Designing an antibody Fv against bacteriocin aureocin

The target is bacteriocin aureocin from an unclassified Streptomyces: MLLHGNGLLRGALKLRLFSEEQEKMAWLKLAYALIKAGAKYGTKFSKWVWANKSTIMKWSSAGYTVAEIVLFIARAIGAA

The starting antibody, with heavy and light chains each numbered sequentially: VH: EVQLVESGGGLVQPGGSLRLSCAASGYTLDGYDTNWVRQAPGKGLEWMGWINSNPSITIYADSVKGRFTFSLDTSKSTAYLQMNSLRAEDTAVYYCARGETGLGPLYWGQGTLVTVSS VL: DIQMTQSPSSLSASVGDRVTITCKASQNVDDDLAWYQQKPGKAPKALIYSASTLQSGVPYRFSGSGSGTDFTLTISSLQPEDFATYYCQQYDPTSSTFGQGTKVEIK

Backbone model:
């Protein structure tokens, strides 16, 4: 079997793990940018960011700016 | 008042191991990035990475990946730096520092010296 | 990695002088830049974060400006306690780099 005798499965796993690492780093950078921009809203804001990755990534993919996403989060936590 | 105090530095032979402690007071560790930064004698500052327990994230600088491990014991308000396979170029003052998310390390300990020498 | 280059590497100045230190990033870092003061035998002390926001307890003679790649720390009237080494840092949670430092000495 070609898959048993070579590194194709190991190579595909390495590519998937690399892509997952890049996604984690991109998420971390976005989360930090949001928390920095929303610092005046305190820990309620930062906790919401960490709890709501999928919603935030959806907004980011839709093209909303960091400033716009900060306002969305502030409303979601009852601060604006 | 926020305070961080490093301890556990000393003289160690090349290839040896050492664990540093960072005792935090005036705040709880969870929710903050505990950074490690080192400074070789007469040199500039080198960022080593950080650890946070909530969210559970650990980031290492490339220069220390694989040899150094960060950990936390939040019940003791203490961060740890485990250093293995030490080399002469690891000789430095080691600082821990509290990072606000997105703002970098704003509160620093006074440092502990690690000397790696035969 | 993002490289941070400070200028000058050292300078001599008198009490009362206006001092300017620059920091250049090898790529855009937005306003994710901090400034630190370090005296011999002491830990670094944060002065400025987010390029221009003064840390609590830092005298108003310190100010920061810039965004993107070019940043400046200004001391408007140098005081005797300001003789120290100054570092910039770009802070990205996945990777962070300090500048090489600028030593400010008494003339």
């Amino acid at each position: 079997m070609l898959l048993h005798g070579n590194g194709l499965l190991r190579g595909a796993l390495k590519l998937r793990l690399f892509s997952e690492e890049q996604e984690k780093m991109a998420w971390l950078k976005l989360a930090y940018a949001l928390i920095k921009a929303g610092a005046k809203y305190g820990t309620k804001f930062s906790k919401w960011v960490w709890a709501n990755k999928s919603t935030i990534m959806k907004w980011s993919s839709a093209g909303y700016t960091v400033a716009e996403i900060v306002l969305f989060i502030a409303r979601a936590i009852g601060a604006a | 008042e926020v305070q961080l105090v490093e301890s556990g530095g000393g003289l160690v032979q090349p290839g040896g191991s050492l664990r540093l402690s960072c005792a935090a007071s005036g705040y709880t560790l969870d929710g903050y990035d505990t950074n490690w930064v080192r400074q070789a004698p007469g040199k500039g500052l080198e960022w080593m990475g950080w650890i946070n327990s909530n969210p559970s994230i650990t980031i290492y600088a490339d220069s220390v990946k694989g040899r150094f491990t960060f950990s936390l014991d939040t019940s003791k308000s203490t961060a740890y730096l485990q250093m293995n396979s030490l080399r002469a170029e690891d000789t430095a003052v080691y600082y821990c520092a509290r990072g606000e998310t997105g703002l970098g390390p704003l509160y620093w300990g006074q440092g502990t010296l690690v000397t790696v020498s035969s | 990695d993002i490289q941070m280059t400070q200028s000058p590497s050292s300078l001599s100045a008198s009490v009362g002088d206006r001092v300017t230190i620059t920091c250049k990033a090898s790529q855009n870092v937005d306003d994710d830049l901090a400034w630190y003061q370090q005296k011999p035998g002491k830990a670094p002390k944060a002065l400025i974060y987010s390029a221009s926001t003064l840390q609590s307890g830092v005298p108003y003679r310190f100010s920061g400006s810039g965004s993107g790649t070019d940043f400046t720390l200004t001391i408007s009237s140098l005081q005797p306690e300001d003789f120290a080494t100054y570092y910039c840092q770009q802070y990205d949670p996945t990777s962070s780099t300090f500048g090489q430092g600028t030593k400010v000495e008494i003339k």

All structures and binding effects described here are computed, and none has been measured.

The first design carries heavy p.Pro55Leu, in CDR-H2, and is predicted to bind about as well as the starting antibody. Proline lies against target Trp50, and leucine does the same. Either nonpolar side chain seems adequate beside the indole ring, and the parent sequence keeps its proline.

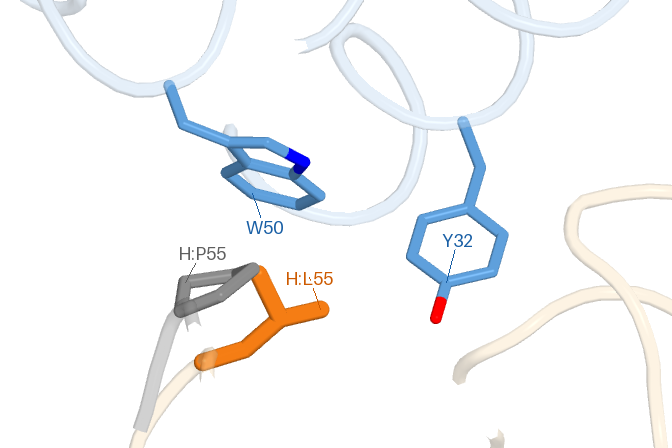
Heavy p.Pro55Leu near target Tyr32 and Trp50, with the old side chain in gray, the new one in orange and target residues in blue. Only one of the repeated predictions is pictured each time, with dashes for its possible hydrogen bonds; the discussion ignores those that don't recur across predictions.

Heavy p.Gly102Asp, in CDR-H3, is expected to make no real difference. Glycine only grazes target Tyr32 and Lys36, and aspartate stays just as marginal beside Ile35, Lys36 and Ala39, forming no salt bridge with the lysine. Small shifts elsewhere, including a backbone hydrogen bond gained between heavy Thr58 and target Lys24, bring no net benefit. Glycine stays.

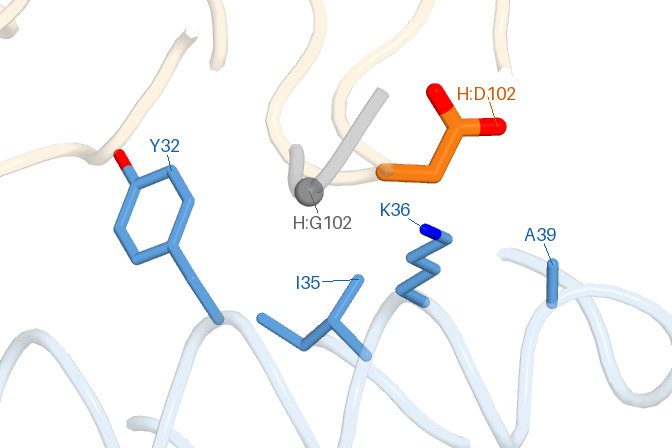
Heavy p.Gly102Asp with target Tyr32, Ile35, Lys36 and Ala39.

A design combining heavy p.Ile57Leu and light p.Thr94Leu is predicted to bind much worse. In the parent sequence, heavy Ile57 touches target Leu28 and Trp50, while light Thr94, in CDR-L3, nestles among target Met25, Leu28 and Lys29. The new complex cannot be modelled reliably, so there are no new contacts to read. Both edits replace a beta-branched side chain and could disturb a close fit, but their effects cannot be separated. Both are dropped.

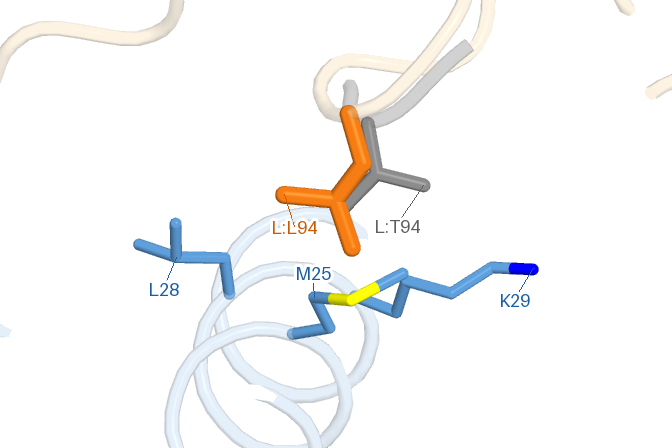
Light p.Thr94Leu with target Met25, Leu28 and Lys29.

On its own, light p.Thr94Phe is expected to hurt. The threonine's contacts with target Met25, Leu28 and Lys29 again give way to an uncertain placement of the antibody. Together with the leucine result, this suggests limited room here, however inviting the nonpolar neighbors look. Threonine is retained.

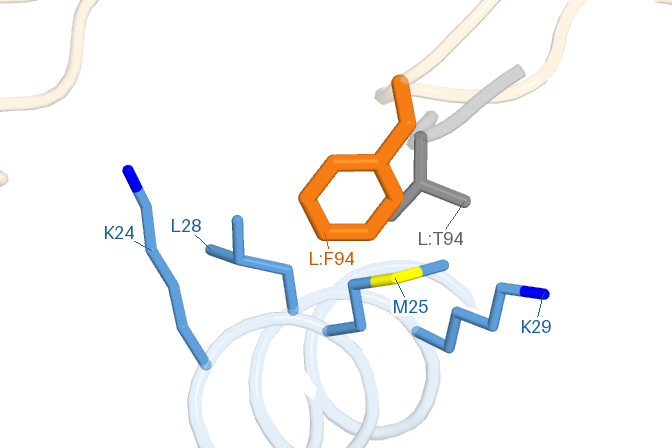
Light p.Thr94Phe with target Lys24, Met25, Leu28 and Lys29.

With light p.Asp32Val and light p.Asp92Tyr together, the antibody is predicted to bind far worse. Light Asp32, in CDR-L1, forms a salt bridge with target Lys36, and light Asp92, in CDR-L3, rests against target Lys29. No dependable binding arrangement emerges after the edits. Putting two larger or greasier neutral side chains opposite lysines plausibly spoils the polar match, though neither edit can be singled out. The parent sequence keeps both aspartates.

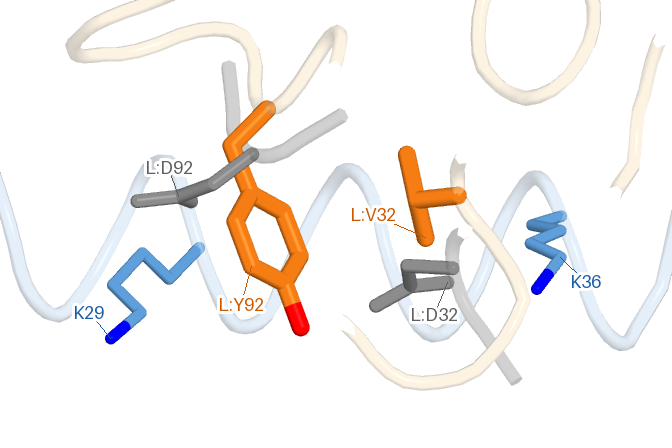
Light p.Asp92Tyr and light p.Asp32Val with target Lys29 and Lys36.

Heavy p.Thr101Gln, in CDR-H3, is expected to help a great deal. Threonine contacts target Tyr32 and Ile35. Glutamine keeps both contacts and extends to target Trp50, touching it and forming a hydrogen bond. The likely advantage is reach combined with a polar tip: the methylene groups can lie along a nonpolar surface while the amide finds a partner beyond the range of threonine. This design becomes the parent sequence.

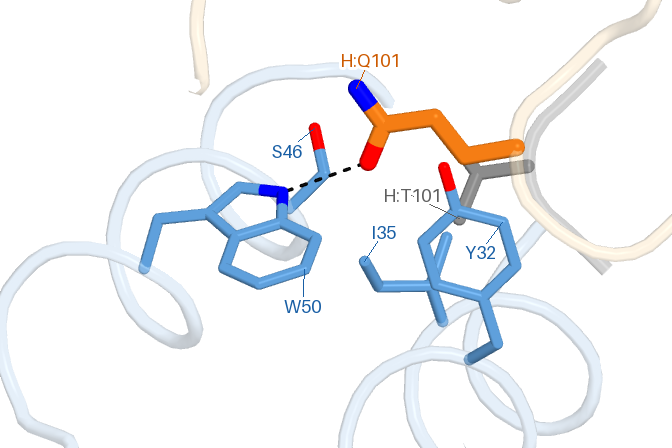
Heavy p.Thr101Gln with target Tyr32, Ile35, Ser46 and Trp50.

The next design, light p.Pro93Glu in CDR-L3, is predicted to bind much worse. Proline sits against target Leu28 and Tyr32. Glutamate touches both and adds target Lys29, but makes no salt bridge with it, and light Asp31 loses its backbone hydrogen bond to target Lys36. An unpaired charge on a largely nonpolar patch is probably costly, and the loop may also miss proline's rigidity. The edit is discarded.

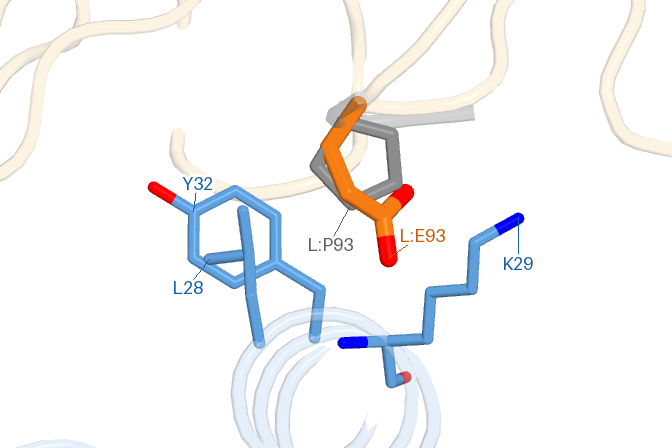
Light p.Pro93Glu with target Leu28, Lys29 and Tyr32.

Heavy p.Asn52Phe, in CDR-H2, is expected to hurt. Asparagine has no consistent contact with the target, whereas phenylalanine reaches target Trp50. Meanwhile heavy Asp33, in CDR-H1, loses its close packing against target Tyr32. The ring may win its new contact by disturbing an established one, and the parent sequence is unchanged.

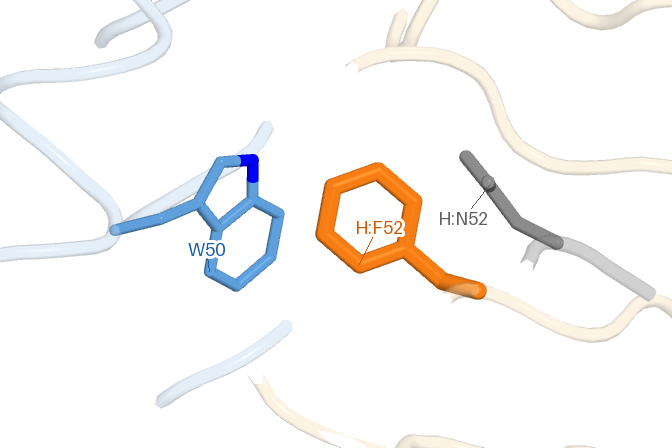
Heavy p.Asn52Phe with target Trp50.

Two CDR-H3 edits, heavy p.Gly99Ser and heavy p.Leu103Phe, give a design that is predicted to bind better. Position 99 makes no lasting target contact as either residue. At 103, leucine touches only target Lys36, while phenylalanine spans Lys36 and Ala39. A flat ring suits the aliphatic stem of a lysine and the room beside a small alanine. Heavy Gln101 loses its packing against target Trp50 but keeps the hydrogen bond. The broader coverage could explain the gain, although serine may contribute by shaping the loop. Both edits enter the parent sequence.

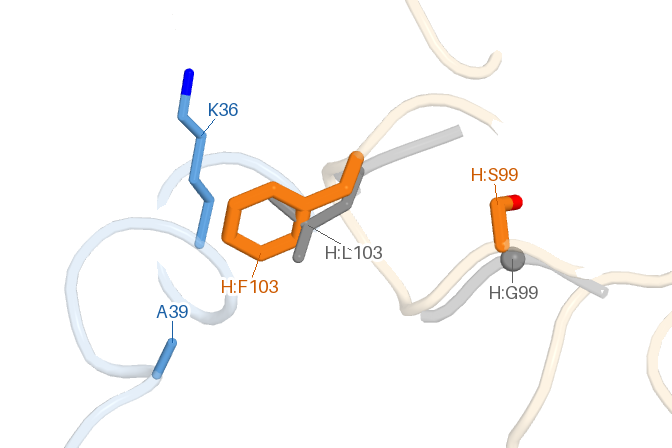
Heavy p.Leu103Phe and heavy p.Gly99Ser with target Lys36 and Ala39.

Adding heavy p.Asn54Asp in CDR-H2 and heavy p.Gly104Pro in CDR-H3 is expected to help. Neither original residue engages the target steadily. Afterward, aspartate just brushes target Lys47 and proline still makes no regular contact, so the contacts explain little. A weak attraction to the lysine or a stiffer CDR-H3 is possible. Both edits are carried forward.

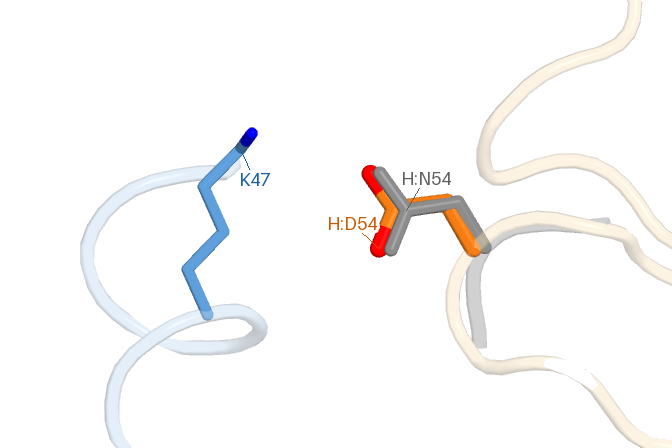
Heavy p.Asn54Asp with target Lys47.

The pairing of heavy p.Ile57Phe with heavy p.Gln101Gly is predicted to bind far worse. Phenylalanine keeps isoleucine's contacts with target Leu28 and Trp50 and adds Lys24. Glycine, however, gives up the hydrogen bond to target Trp50 and only skims Tyr32 and Ile35. Light Thr94 also slips off target Leu28. Removing the glutamine side chain is a likely cause, but the bulkier residue at 57 may share the cost. Neither edit is kept.

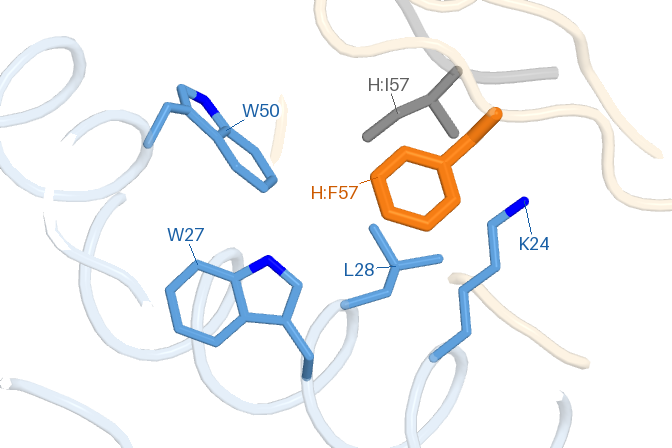
Heavy p.Ile57Phe with target Lys24, Trp27, Leu28 and Trp50.

Heavy p.Thr28Ser with heavy p.Gln101Ala is expected to hurt badly. Position 28, in CDR-H1, stays clear of the target either way. Alanine at 101 holds on to target Ile35 but loses Tyr32 and the hydrogen bond to Trp50. Heavy Asp33, Pro55 and Ile59 also lose their packing against target Tyr32, Trp50 and Met25, respectively, and a new salt bridge from heavy Asp30 to target Lys47 does not compensate. The glutamine may help seat the whole heavy chain, though this design does not isolate it. The parent sequence stands.

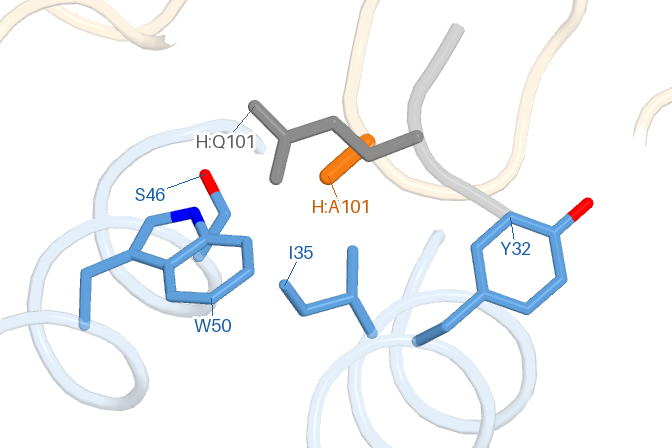
Heavy p.Gln101Ala with target Tyr32, Ile35, Ser46 and Trp50.

Heavy p.Trp50Phe, in CDR-H2, is predicted to bind about the same as the parent sequence. The antibody's tryptophan contacts target Leu28 and Tyr32, while the smaller phenylalanine reaches only Tyr32. The aromatic contact with the tyrosine may be what counts, particularly as other antibody residues also cover the leucine. Tryptophan remains in place.

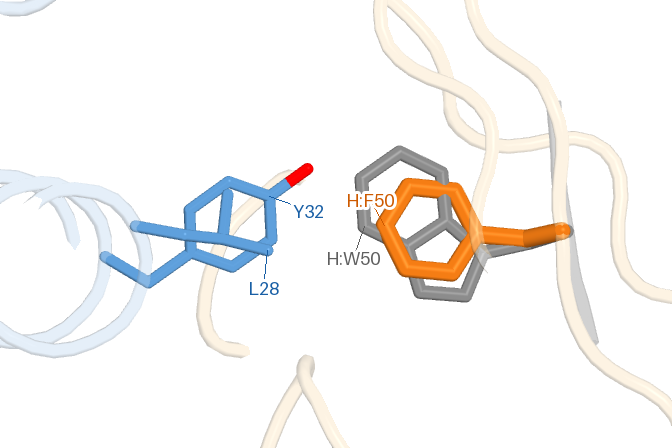
Heavy p.Trp50Phe with target Leu28 and Tyr32.

When heavy p.Gln101Ala comes with heavy p.Phe103Thr, the design is predicted to bind much worse. Alanine again retains only target Ile35, and threonine leaves Lys36 and Ala39 for a glancing contact with target Tyr32. The antibody shifts on the target: heavy Asp30 pairs with target Lys47 and heavy Tyr32 meets target Thr43, while heavy Asp33, Pro55 and Ile59 lose the same packing as in the earlier alanine design. Shortening both CDR-H3 side chains appears to loosen the loop's grip, and both edits are set aside.

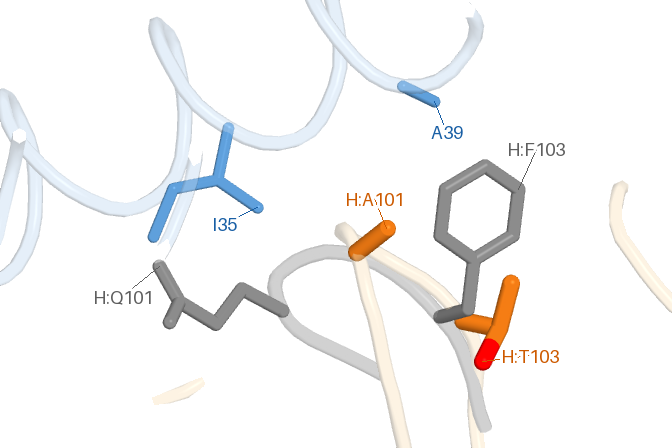
Heavy p.Gln101Ala and heavy p.Phe103Thr with target Ile35 and Ala39, the old binder laid onto the new pose.

Heavy p.Asp54Gln together with light p.Asp32Asn is expected to have little effect. Glutamine loses the faint contact with target Lys47, and asparagine replaces the salt bridge to target Lys36 with a hydrogen bond. Unless the two effects cancel, neither charge is essential. Unlike the earlier valine, asparagine preserves aspartate's shape and still offers the lysine an oxygen. The parent sequence is retained.

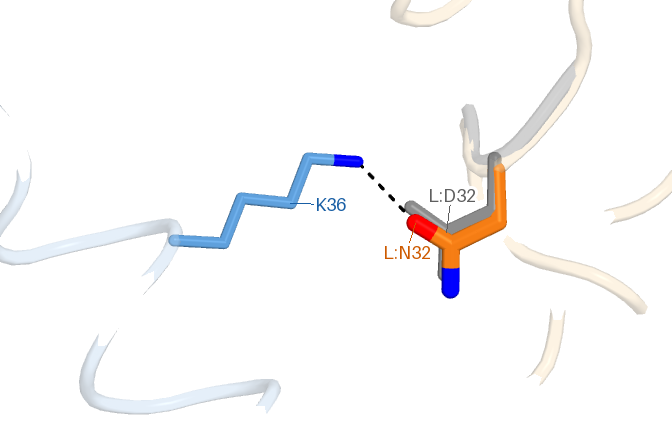
Light p.Asp32Asn with target Lys36.

The best design overall carries heavy p.Asn54Asp, p.Gly99Ser, p.Thr101Gln, p.Leu103Phe and p.Gly104Pro, with the light chain unchanged. It is predicted to bind far better than the starting antibody, and its interface is modelled with confidence.

Its sequence is: VH: EVQLVESGGGLVQPGGSLRLSCAASGYTLDGYDTNWVRQAPGKGLEWMGWINSDPSITIYADSVKGRFTFSLDTSKSTAYLQMNSLRAEDTAVYYCARSEQGFPPLYWGQGTLVTVSS VL: DIQMTQSPSSLSASVGDRVTITCKASQNVDDDLAWYQQKPGKAPKALIYSASTLQSGVPYRFSGSGSGTDFTLTISSLQPEDFATYYCQQYDPTSSTFGQGTKVEIK

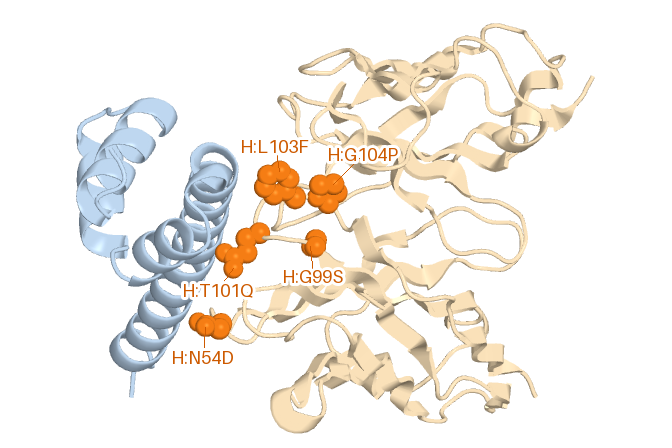
The whole final complex, with the target in pale blue, the binder in pale orange and side chains that differ from the start as orange spheres.

The predictions favor a binder that covers the helical surface formed by target Met25, Leu28, Tyr32, Ile35 and Trp50 with close-fitting side chains and a few well-placed hydrogen bonds. The clearest preference is for glutamine at heavy 101, long enough to cross target Tyr32 and Ile35 and hydrogen bond to Trp50. Around it, the favored arrangement has heavy Asp33 hydrogen bonding to target Tyr32, an aromatic residue at heavy 50, and nonpolar residues at heavy 55, 57 and 59. Phenylalanine at heavy 103 covers target Lys36 and Ala39, though its benefit appears only in combination with another edit.

On the light chain, the predictions favor compact Pro93 and Thr94 against the patch around target Leu28, and acidic or similar polar partners for the lysines. In the final model, light Asp31 and Asp32 form salt bridges with target Lys36, and light Asp92 forms one with target Lys29. The changes to avoid are shortening heavy 101, adding bulk at light 94 or heavy 52, placing glutamate at light 93, and making light 32 and 92 hydrophobic together. An extra contact is not expected to pay if it unsettles the ones already there.